Redesigning a minibinder for a bacterial response regulator receiver protein

The target is a bacterial response regulator receiver protein, or possibly one domain of it.

Target sequence: MDIVLNLSLKILLAEDNVINQKVASQMLKQLGLKADLATNGLEVLDALRHQQYDVVLMDVQMPEMDGIEATRQIRQEWNQENSPWIIAVTANTIGGVREECLNVGMNDFISKPLNKDVLMEALSKCPASTPVSLTVNEQQSVE

Starting binder sequence: QNYDGYEYYRIPLDDDDPENDALVLIVMVDGKWEYKYFSYYKERKEIGTDSPEEIARELFKRLAQ

Structure prediction before any mutation:
């Protein structure tokens, strides 16, 4: 079965590099999606205080506040019901970075550079990406 | 359809100088995905077409050799 994305996903892209921001934004646009931008972990927190997002594409290494510290604060400030799906995005895949990302509450981990297939697959794992009839799954009373 | 082993993006770097656009290819090289950066303006003149898709295809062919 082909991957089907919810085109209404509310995505926050946390990335400090302007070229990477623009490439990822165009990549999302070609998939029929769009994202708001944050350039560091402080801007991610500010954005989350102003609206809910389904997914945060979180660069691990950012100035002012990195993605790990931002995630730790998100998981402390928002309860499970309101907390976004957080996908770690990093060029550094060694030195226990994956374990650290998962330990602070990130939901997925992908490496740079992104491409459309990797991005599409990672986004499809977000609970809000479930195709039409999502409300039935959210009841969970039948489990 | 430009996903035949690569992706490409034309990226404005300076709103006041559209001639300074980057052309970024995402390609598989030696088993690893890599970004490859080019000057759109330079490659347009060298290759002889205004089409970012045709430019990217030619650049990919050169990288695959």
């Amino acid at each position: 079965m082909d991957i089907v994305l919810n085109l209404s996903l509310k995505i926050l892209l946390a990335e400090d590099n302007v070229i990477n921001q623009k490439v990822a934004s165009q990549m999302l646009k070609q998939l029929g999606l769009k994202a708001d931008l944050a350039t560091n972990g402080l801007e991610v927190l500010d954005a989350l205080r102003h609206q809910q997002y389904d997914v945060v594409l979180m660069d691990v290494q950012m100035p002012e506040m990195d993605g790990i510290e931002a995630t730790r604060q998100i998981r402390q400030e928002w309860n499970q019901e309101n907390s976004p799906w957080i996908i770690a995005v990093t060029a550094n895949t060694i030195g226990g970075v994956r374990e650290e990302c998962l330990n602070v509450g990130m939901n997925d981990f992908i490496s740079k550079p992104l491409n459309k297939d990797v991005l599409m697959e990672a986004l499809s794992k977000c609970p809000a990406s479930t195709p039409v009839s999502l409300t039935v799954n959210e009841q969970q009373s039948v489990e | 359809q430009n996903y035949d082993g690569y992706e490409y993006y034309r990226i404005p770097l300076d709103d006041d100088d559209p001639e300074n656009d980057a052309l970024v290819l995402i390609v598989m090289v030696d088993g690893k995905w890599e970004y490859k950066y080019f000057s759109y303006y330079k490659e347009r003149k060298e290759i002889g077409t205004d089409s970012p898709e045709e430019i990217a295809r030619e650049l990919f062919k050169r990288l695959a050799q």

All structures here, and all verdicts on whether binding rises, falls or holds steady, are computed rather than measured.

The first candidate changes the binder by E7→R + Y35→F, and it is predicted to weaken binding. In the starting design, E7 on the first strand rests against the target's N115 and K116 and hydrogen bonds to the K116 backbone, while Y35 on the third strand lies against target P113. Arginine brings a positive charge near a lysine, and phenylalanine removes a hydroxyl. Either could matter, and the candidate cannot be placed reliably on the target. The starting design remains the incumbent, the best so far and the base for further changes.

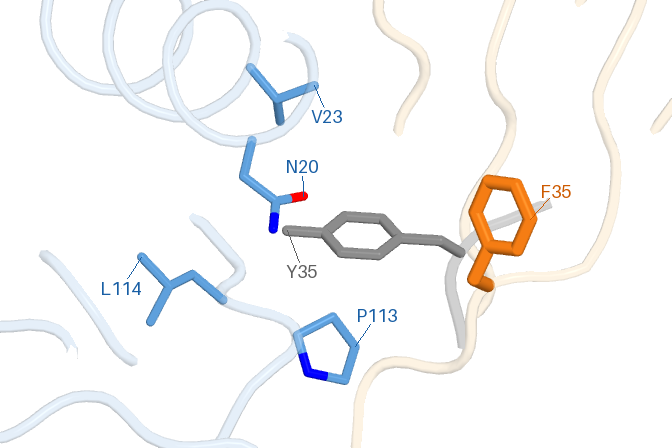
Y35→F overlaid on the earlier design's pose, with the old side chain gray, the new one orange, and target N20, V23, P113 and L114 blue. Here and below, any dashes link polar atoms that lie close in one sampled model; the text goes by what most predictions agree on, which may be fewer bonds.

With R44→K + S51→N, predicted binding stays about the same. Position 44 is in the binder's helix and 51 is in a loop, and neither keeps contact with the target before or after. A hydrogen bond appears elsewhere, between binder Y35 and target N20, but brings no clear gain, so the incumbent stays.

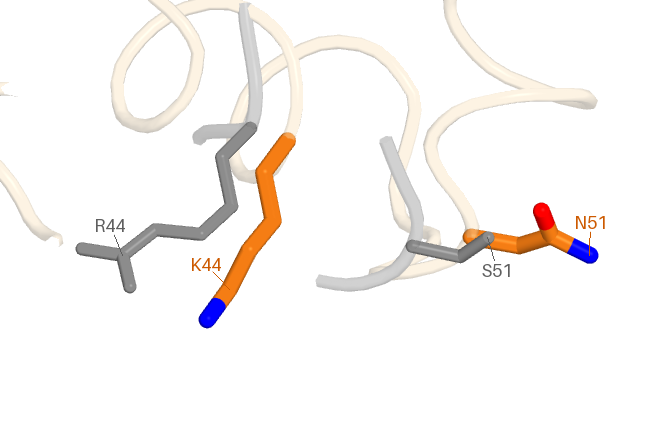
R44→K + S51→N, with no target residue near enough to draw.

Next comes Y3→K + I26→F + E34→Q, and the modelled interface deteriorates. The binder's loop residue Y3 has no lasting target contact, E34 on the third strand grazes target P113, and I26 on the second strand brushes target V23, M27, L114 and N115. A phenyl ring may be too bulky at 26, but with three changes and an uncertain placement, that is a guess. None is kept.

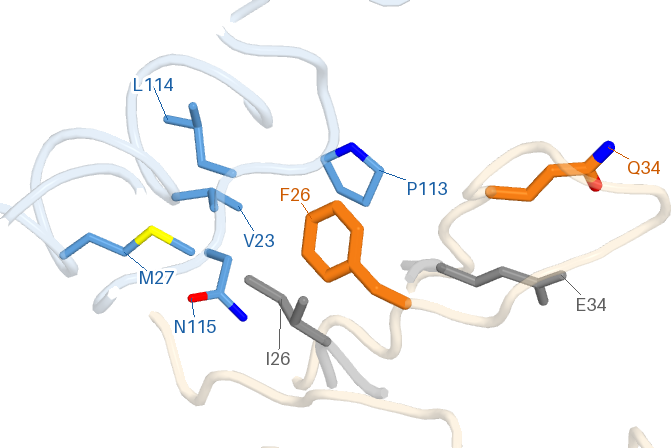
I26→F + E34→Q beside target V23, M27, P113, L114 and N115.

R10→Y + D15→E + Y35→Q is predicted to strengthen binding greatly. Binder position 10, on the first strand, keeps its hydrogen bond to target Q26, which uses the binder's backbone and so can survive a new side chain. Loop position 15 stays unengaged. Q35 preserves the contact with target P113 and adds a hydrogen bond to target N20, a natural pairing of two amides. That bond is a plausible contributor, though the other changes may share the credit. All three pass into the new incumbent.

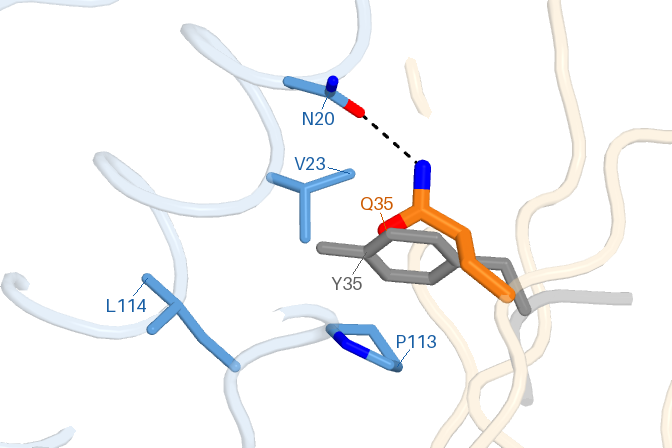
Y35→Q with target N20, V23, P113 and L114.

Under Y9→V + V24→I + I26→A, the modelled interaction gets much weaker. The incumbent's Y9 stretches from the first strand across target V23, Q26 and M27, and its V24, on the second strand, also meets V23. Shrinking positions 9 and 26 probably uncovers this largely hydrophobic patch, while isoleucine may crowd position 24. No dependable arrangement emerges to test either idea, and the candidate is dropped.

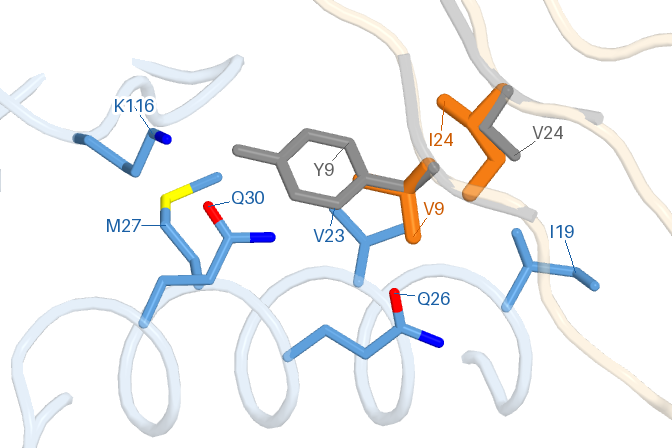
Y9→V + V24→I overlaid on the earlier pose, near target I19, V23, Q26 and M27.

The candidate E7→Y + I26→L + Q35→I is predicted to weaken binding sharply. In the incumbent, E7 and Q35 hydrogen bond to the target's K116 backbone and N20, respectively. Tyrosine removes the negative charge, an isoleucine side chain cannot hydrogen bond, and leucine reshapes a light contact at 26. Lost polar pairing is a reasonable suspicion, but the binder's position is unresolved. The incumbent stands.

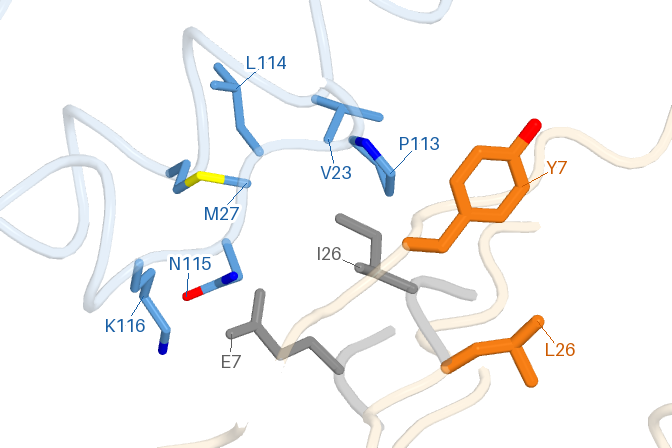
E7→Y + I26→L superimposed on the earlier pose, among target V23, M27, P113, N115 and K116.

With Y10→H + I26→M, the modelled interaction gets weaker. H10 retains the backbone hydrogen bond to target Q26, and M26 settles against target P113, which isoleucine only skimmed. Elsewhere, however, binder E7 loses both its contact with target N115 and its bond to the K116 backbone. The longer methionine may nudge the sheet out of place, although histidine could also play a part. Neither change is retained.

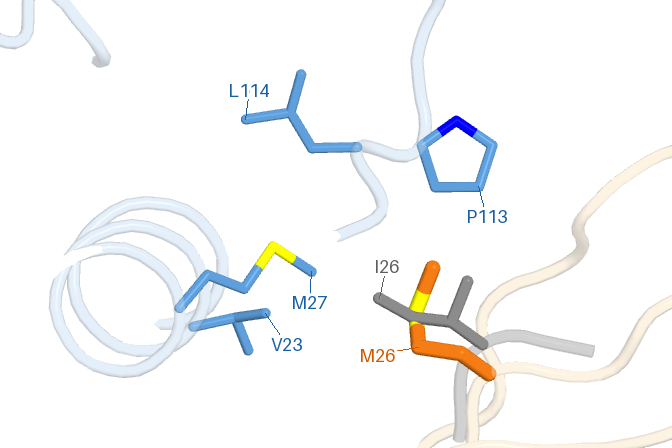
I26→M facing target V23, M27, P113 and L114.

The single change M28→N follows, and the modelled interface improves. This second-strand position makes no sustained target contact as either a hydrophobic methionine or a smaller, polar asparagine, so the contacts do not explain the gain. N28 joins the incumbent.

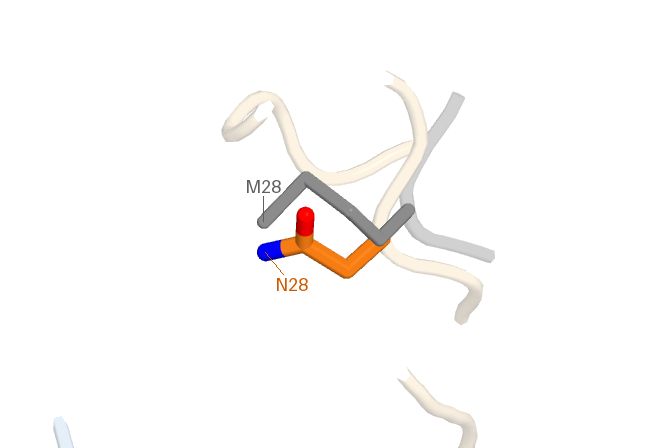
M28→N, with no target residue within drawing range.

V24→Y + Y37→M is predicted to weaken binding by a wide margin. The binder's V24 sits against target V23, whereas the much larger tyrosine meets target I19 instead. On the third strand, Y37 had covered I19, and methionine fails to hold that contact. The pair seems to give up a snug fit at V23 merely to replace one ring on I19 with another. Both are discarded.

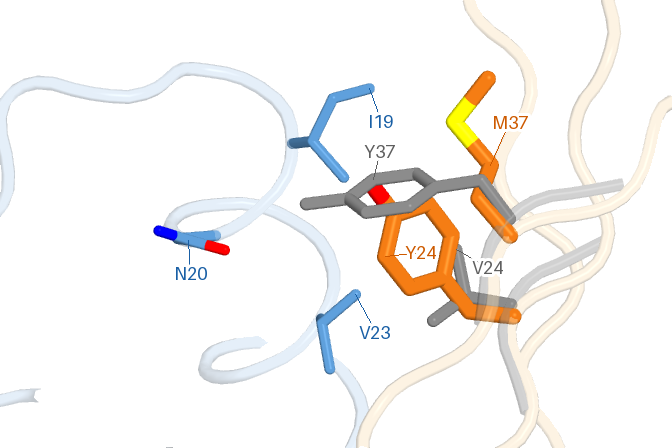
V24→Y + Y37→M next to target I19, N20 and V23.

After E7→H + I26→V, the modelled interface deteriorates severely. Histidine lacks the carboxylate that E7 presents to target N115 and K116. The incumbent's I26 now rests on target P113, and valine, one carbon smaller, may fall short of it. The candidate finds no convincing placement, so the two effects cannot be separated, and the incumbent is unchanged.

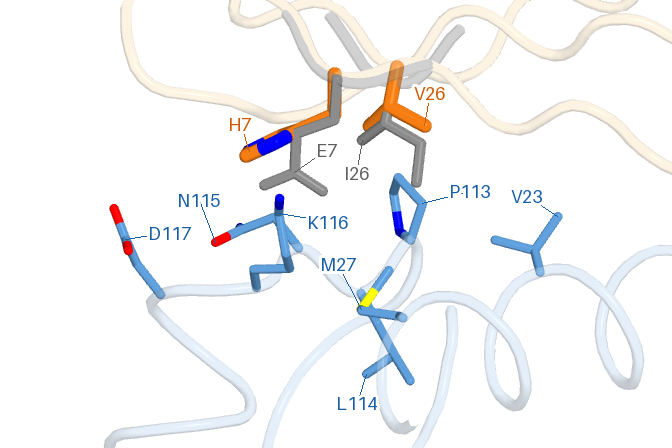
E7→H + I26→V laid over the earlier pose, with target V23, M27, P113, N115 and K116.

Y10→T + Y37→L leaves the modelled interaction about as strong as before. T10 only grazes target Q26, without the earlier backbone hydrogen bond, and L37 touches target I19 more lightly than tyrosine did. Meanwhile, binder Y9 gains a contact with target Q30, and binder I11 gains one with I19. These may offset the losses, but the candidate is not adopted.

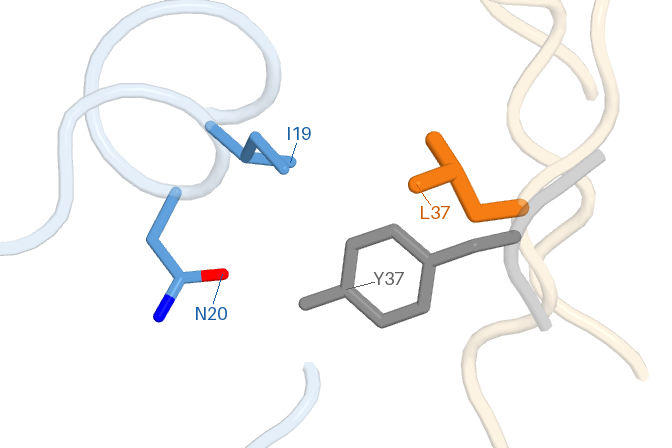
Y37→L alongside target I19 and N20.

For E7→L + W33→E + Q35→I, the modelled interaction becomes far weaker. The incumbent's W33, on the third strand, lies over target P113 and N115. Aromatic faces pair well with proline rings, and a charged glutamate is a poor substitute. The other two changes remove side chains that hydrogen bond to the target. Any of these could hurt, and there is no trustworthy structure to tell them apart. All are set aside.

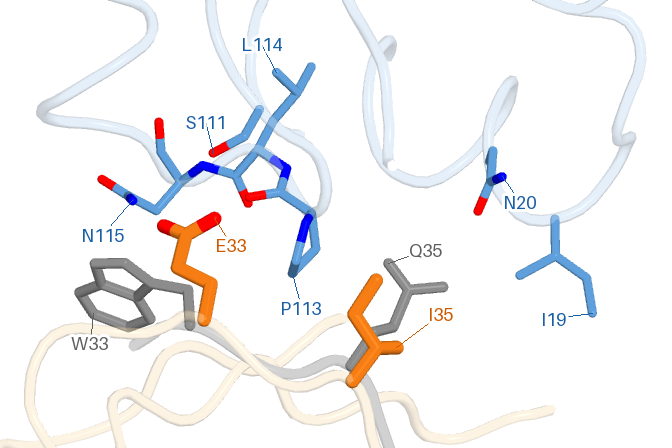
W33→E + Q35→I overlaid on the earlier pose, near target I19, N20, P113 and N115.

On its own, V24→G is predicted to weaken binding drastically, and it is not kept. Glycine removes the side chain that met target V23, and the binder no longer adopts a well-defined position. Valine also favors a strand conformation, whereas glycine is very flexible, so the cost may combine a gap at the interface with a less stable sheet.

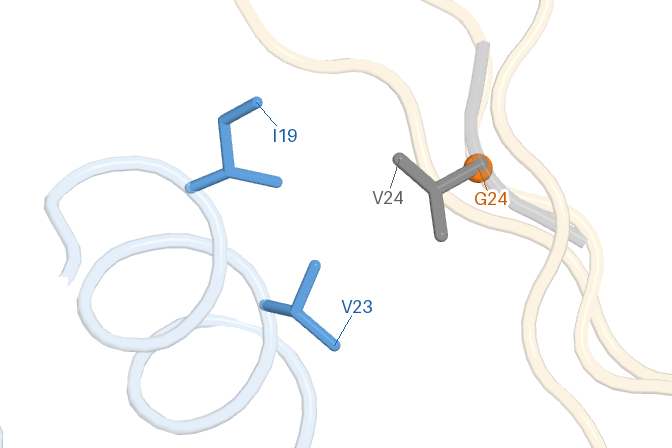
V24→G superimposed on the earlier pose, beside target I19 and V23.

S51→N returns alone, and predicted binding is essentially unchanged. Neither serine nor asparagine engages the target from this loop, in keeping with the neutral result when the same change accompanied R44→K. The incumbent keeps S51.

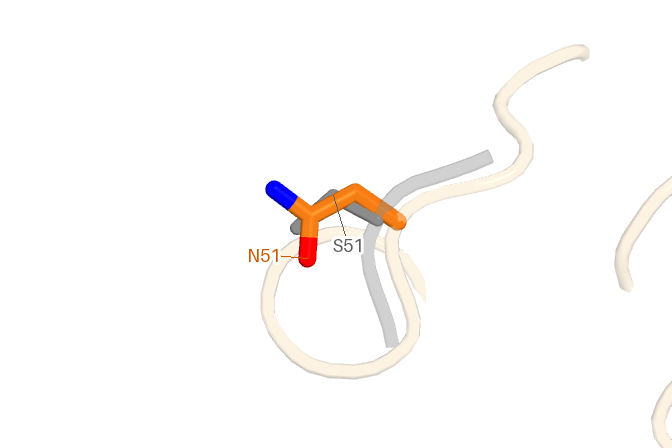
S51→N, with no target residue close enough to show.

With E7→Q, the modelled interface deteriorates dramatically. Glutamine only brushes target M27, N115 and K116, and the hydrogen bond to the K116 backbone is gone. The backbone of binder P12 also loses its bond to target K22. Because glutamine is nearly the same size as glutamate, the result points to the charged carboxylate, a strong hydrogen bond acceptor that should suit the neighborhood of a lysine. E7 stays.

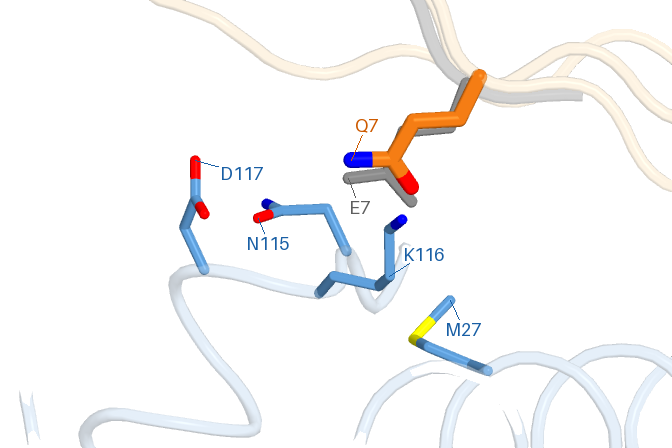
E7→Q with target M27, N115, K116 and D117.

Changing the binder by N20→K + A22→E is predicted to strengthen binding. Its loop position 20 has no persistent target contact in either form, and E22, on the second strand, just reaches target I19. The backbone bond from binder P12 to target K22 disappears, which suggests that it is dispensable. These contacts offer no clear reason for the improvement. Both changes enter the incumbent.

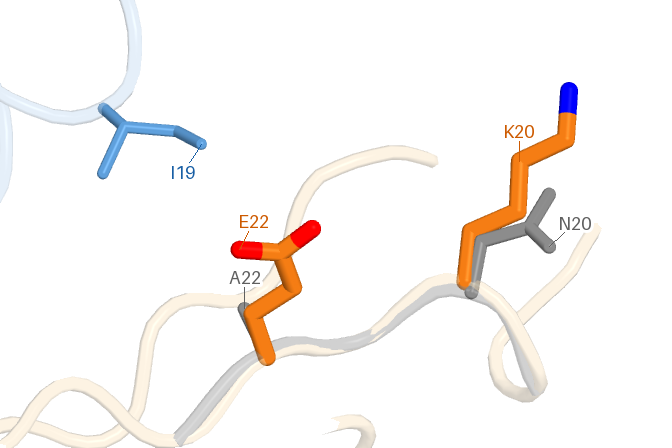
N20→K + A22→E near target I19, with the old binder overlaid on the new pose.

Following L13→D, the modelled interaction gets weaker. Leucine in this binder loop leans on target I19, whereas aspartate holds no contact. The neighboring binder residue D14 gains a salt bridge to target K22, but this apparently does not repay the loss of a hydrophobic pairing. The incumbent retains L13.

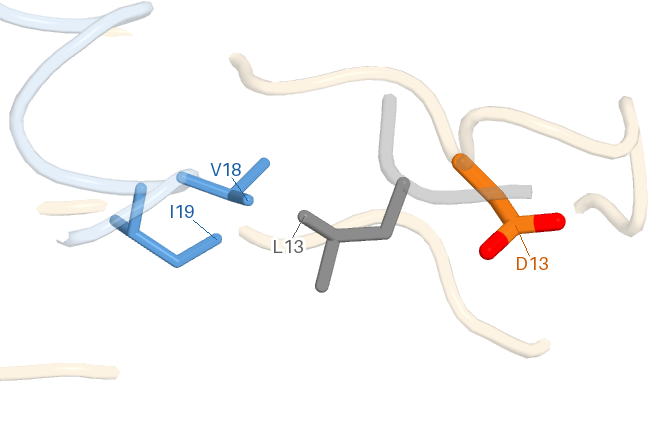
L13→D beside target V18 and I19.

The candidate W33→G is predicted to weaken binding greatly and is rejected. It removes the whole ring system that covered target P113 and N115, leaving the binder without a reliable placement. As a lone change, it shows that the model depends on this tryptophan, probably for its broad contact surface, though glycine may also loosen the third strand.

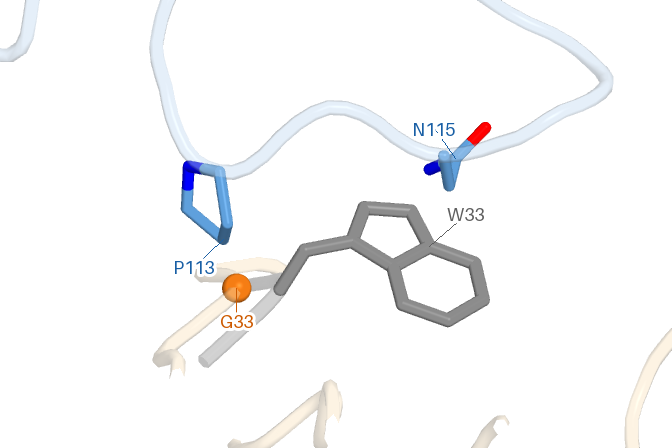
W33→G with target P113 and N115.

The best design overall carries R10→Y + D15→E + N20→K + A22→E + M28→N + Y35→Q. It is predicted to bind far more strongly than the starting design, and its interface is modelled with confidence.

Final binder sequence: QNYDGYEYYYIPLDEDDPEKDELVLIVNVDGKWEQKYFSYYKERKEIGTDSPEEIARELFKRLAQ

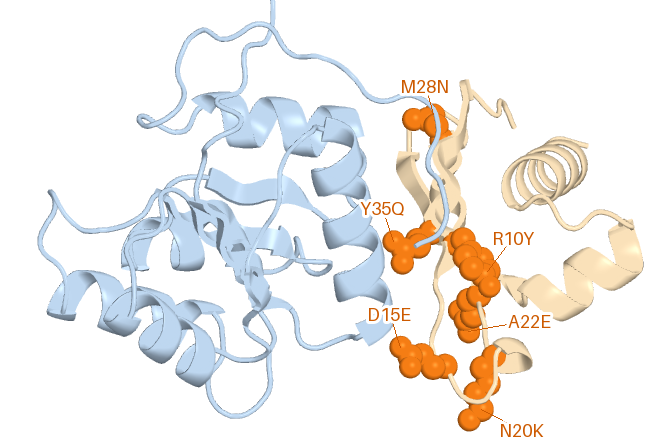
The whole final complex, with the target pale blue, the binder pale orange, and side chains that differ from the start as orange spheres.

For this target, the predictions favor a sheet that covers the hydrophobic residues I19, V23, M27 and P113, with polar partners alongside. The clearest evidence comes from single changes. These support glutamate at binder position 7 for target N115 and K116, a compact hydrophobe such as valine at 24 for target V23, tryptophan at 33 for target P113 and N115, and leucine at 13 for target I19.

Other preferences rest on combined changes and are less certain. The favored binder has a broad aromatic at 9 across the target's helix, isoleucine at 26 against target P113, and glutamine at 35 to hydrogen bond with target N20. Its Y10 makes a backbone bond to target Q26 and its Y37 covers target I19, although threonine and leucine are tolerated there together. Binder I11 contacts target K22 and V23 but is never varied. The binder's N28 and its K20 and E22 pair also help in the models, for reasons the contacts leave open.

The predictions argue against replacing binder E7, even with glutamine, against glycine at 24 or 33, and against trading the hydrophobic contact at 13 for an aspartate. They also caution against judging a change by the contact it adds, since a new contact can arrive together with a more costly loss.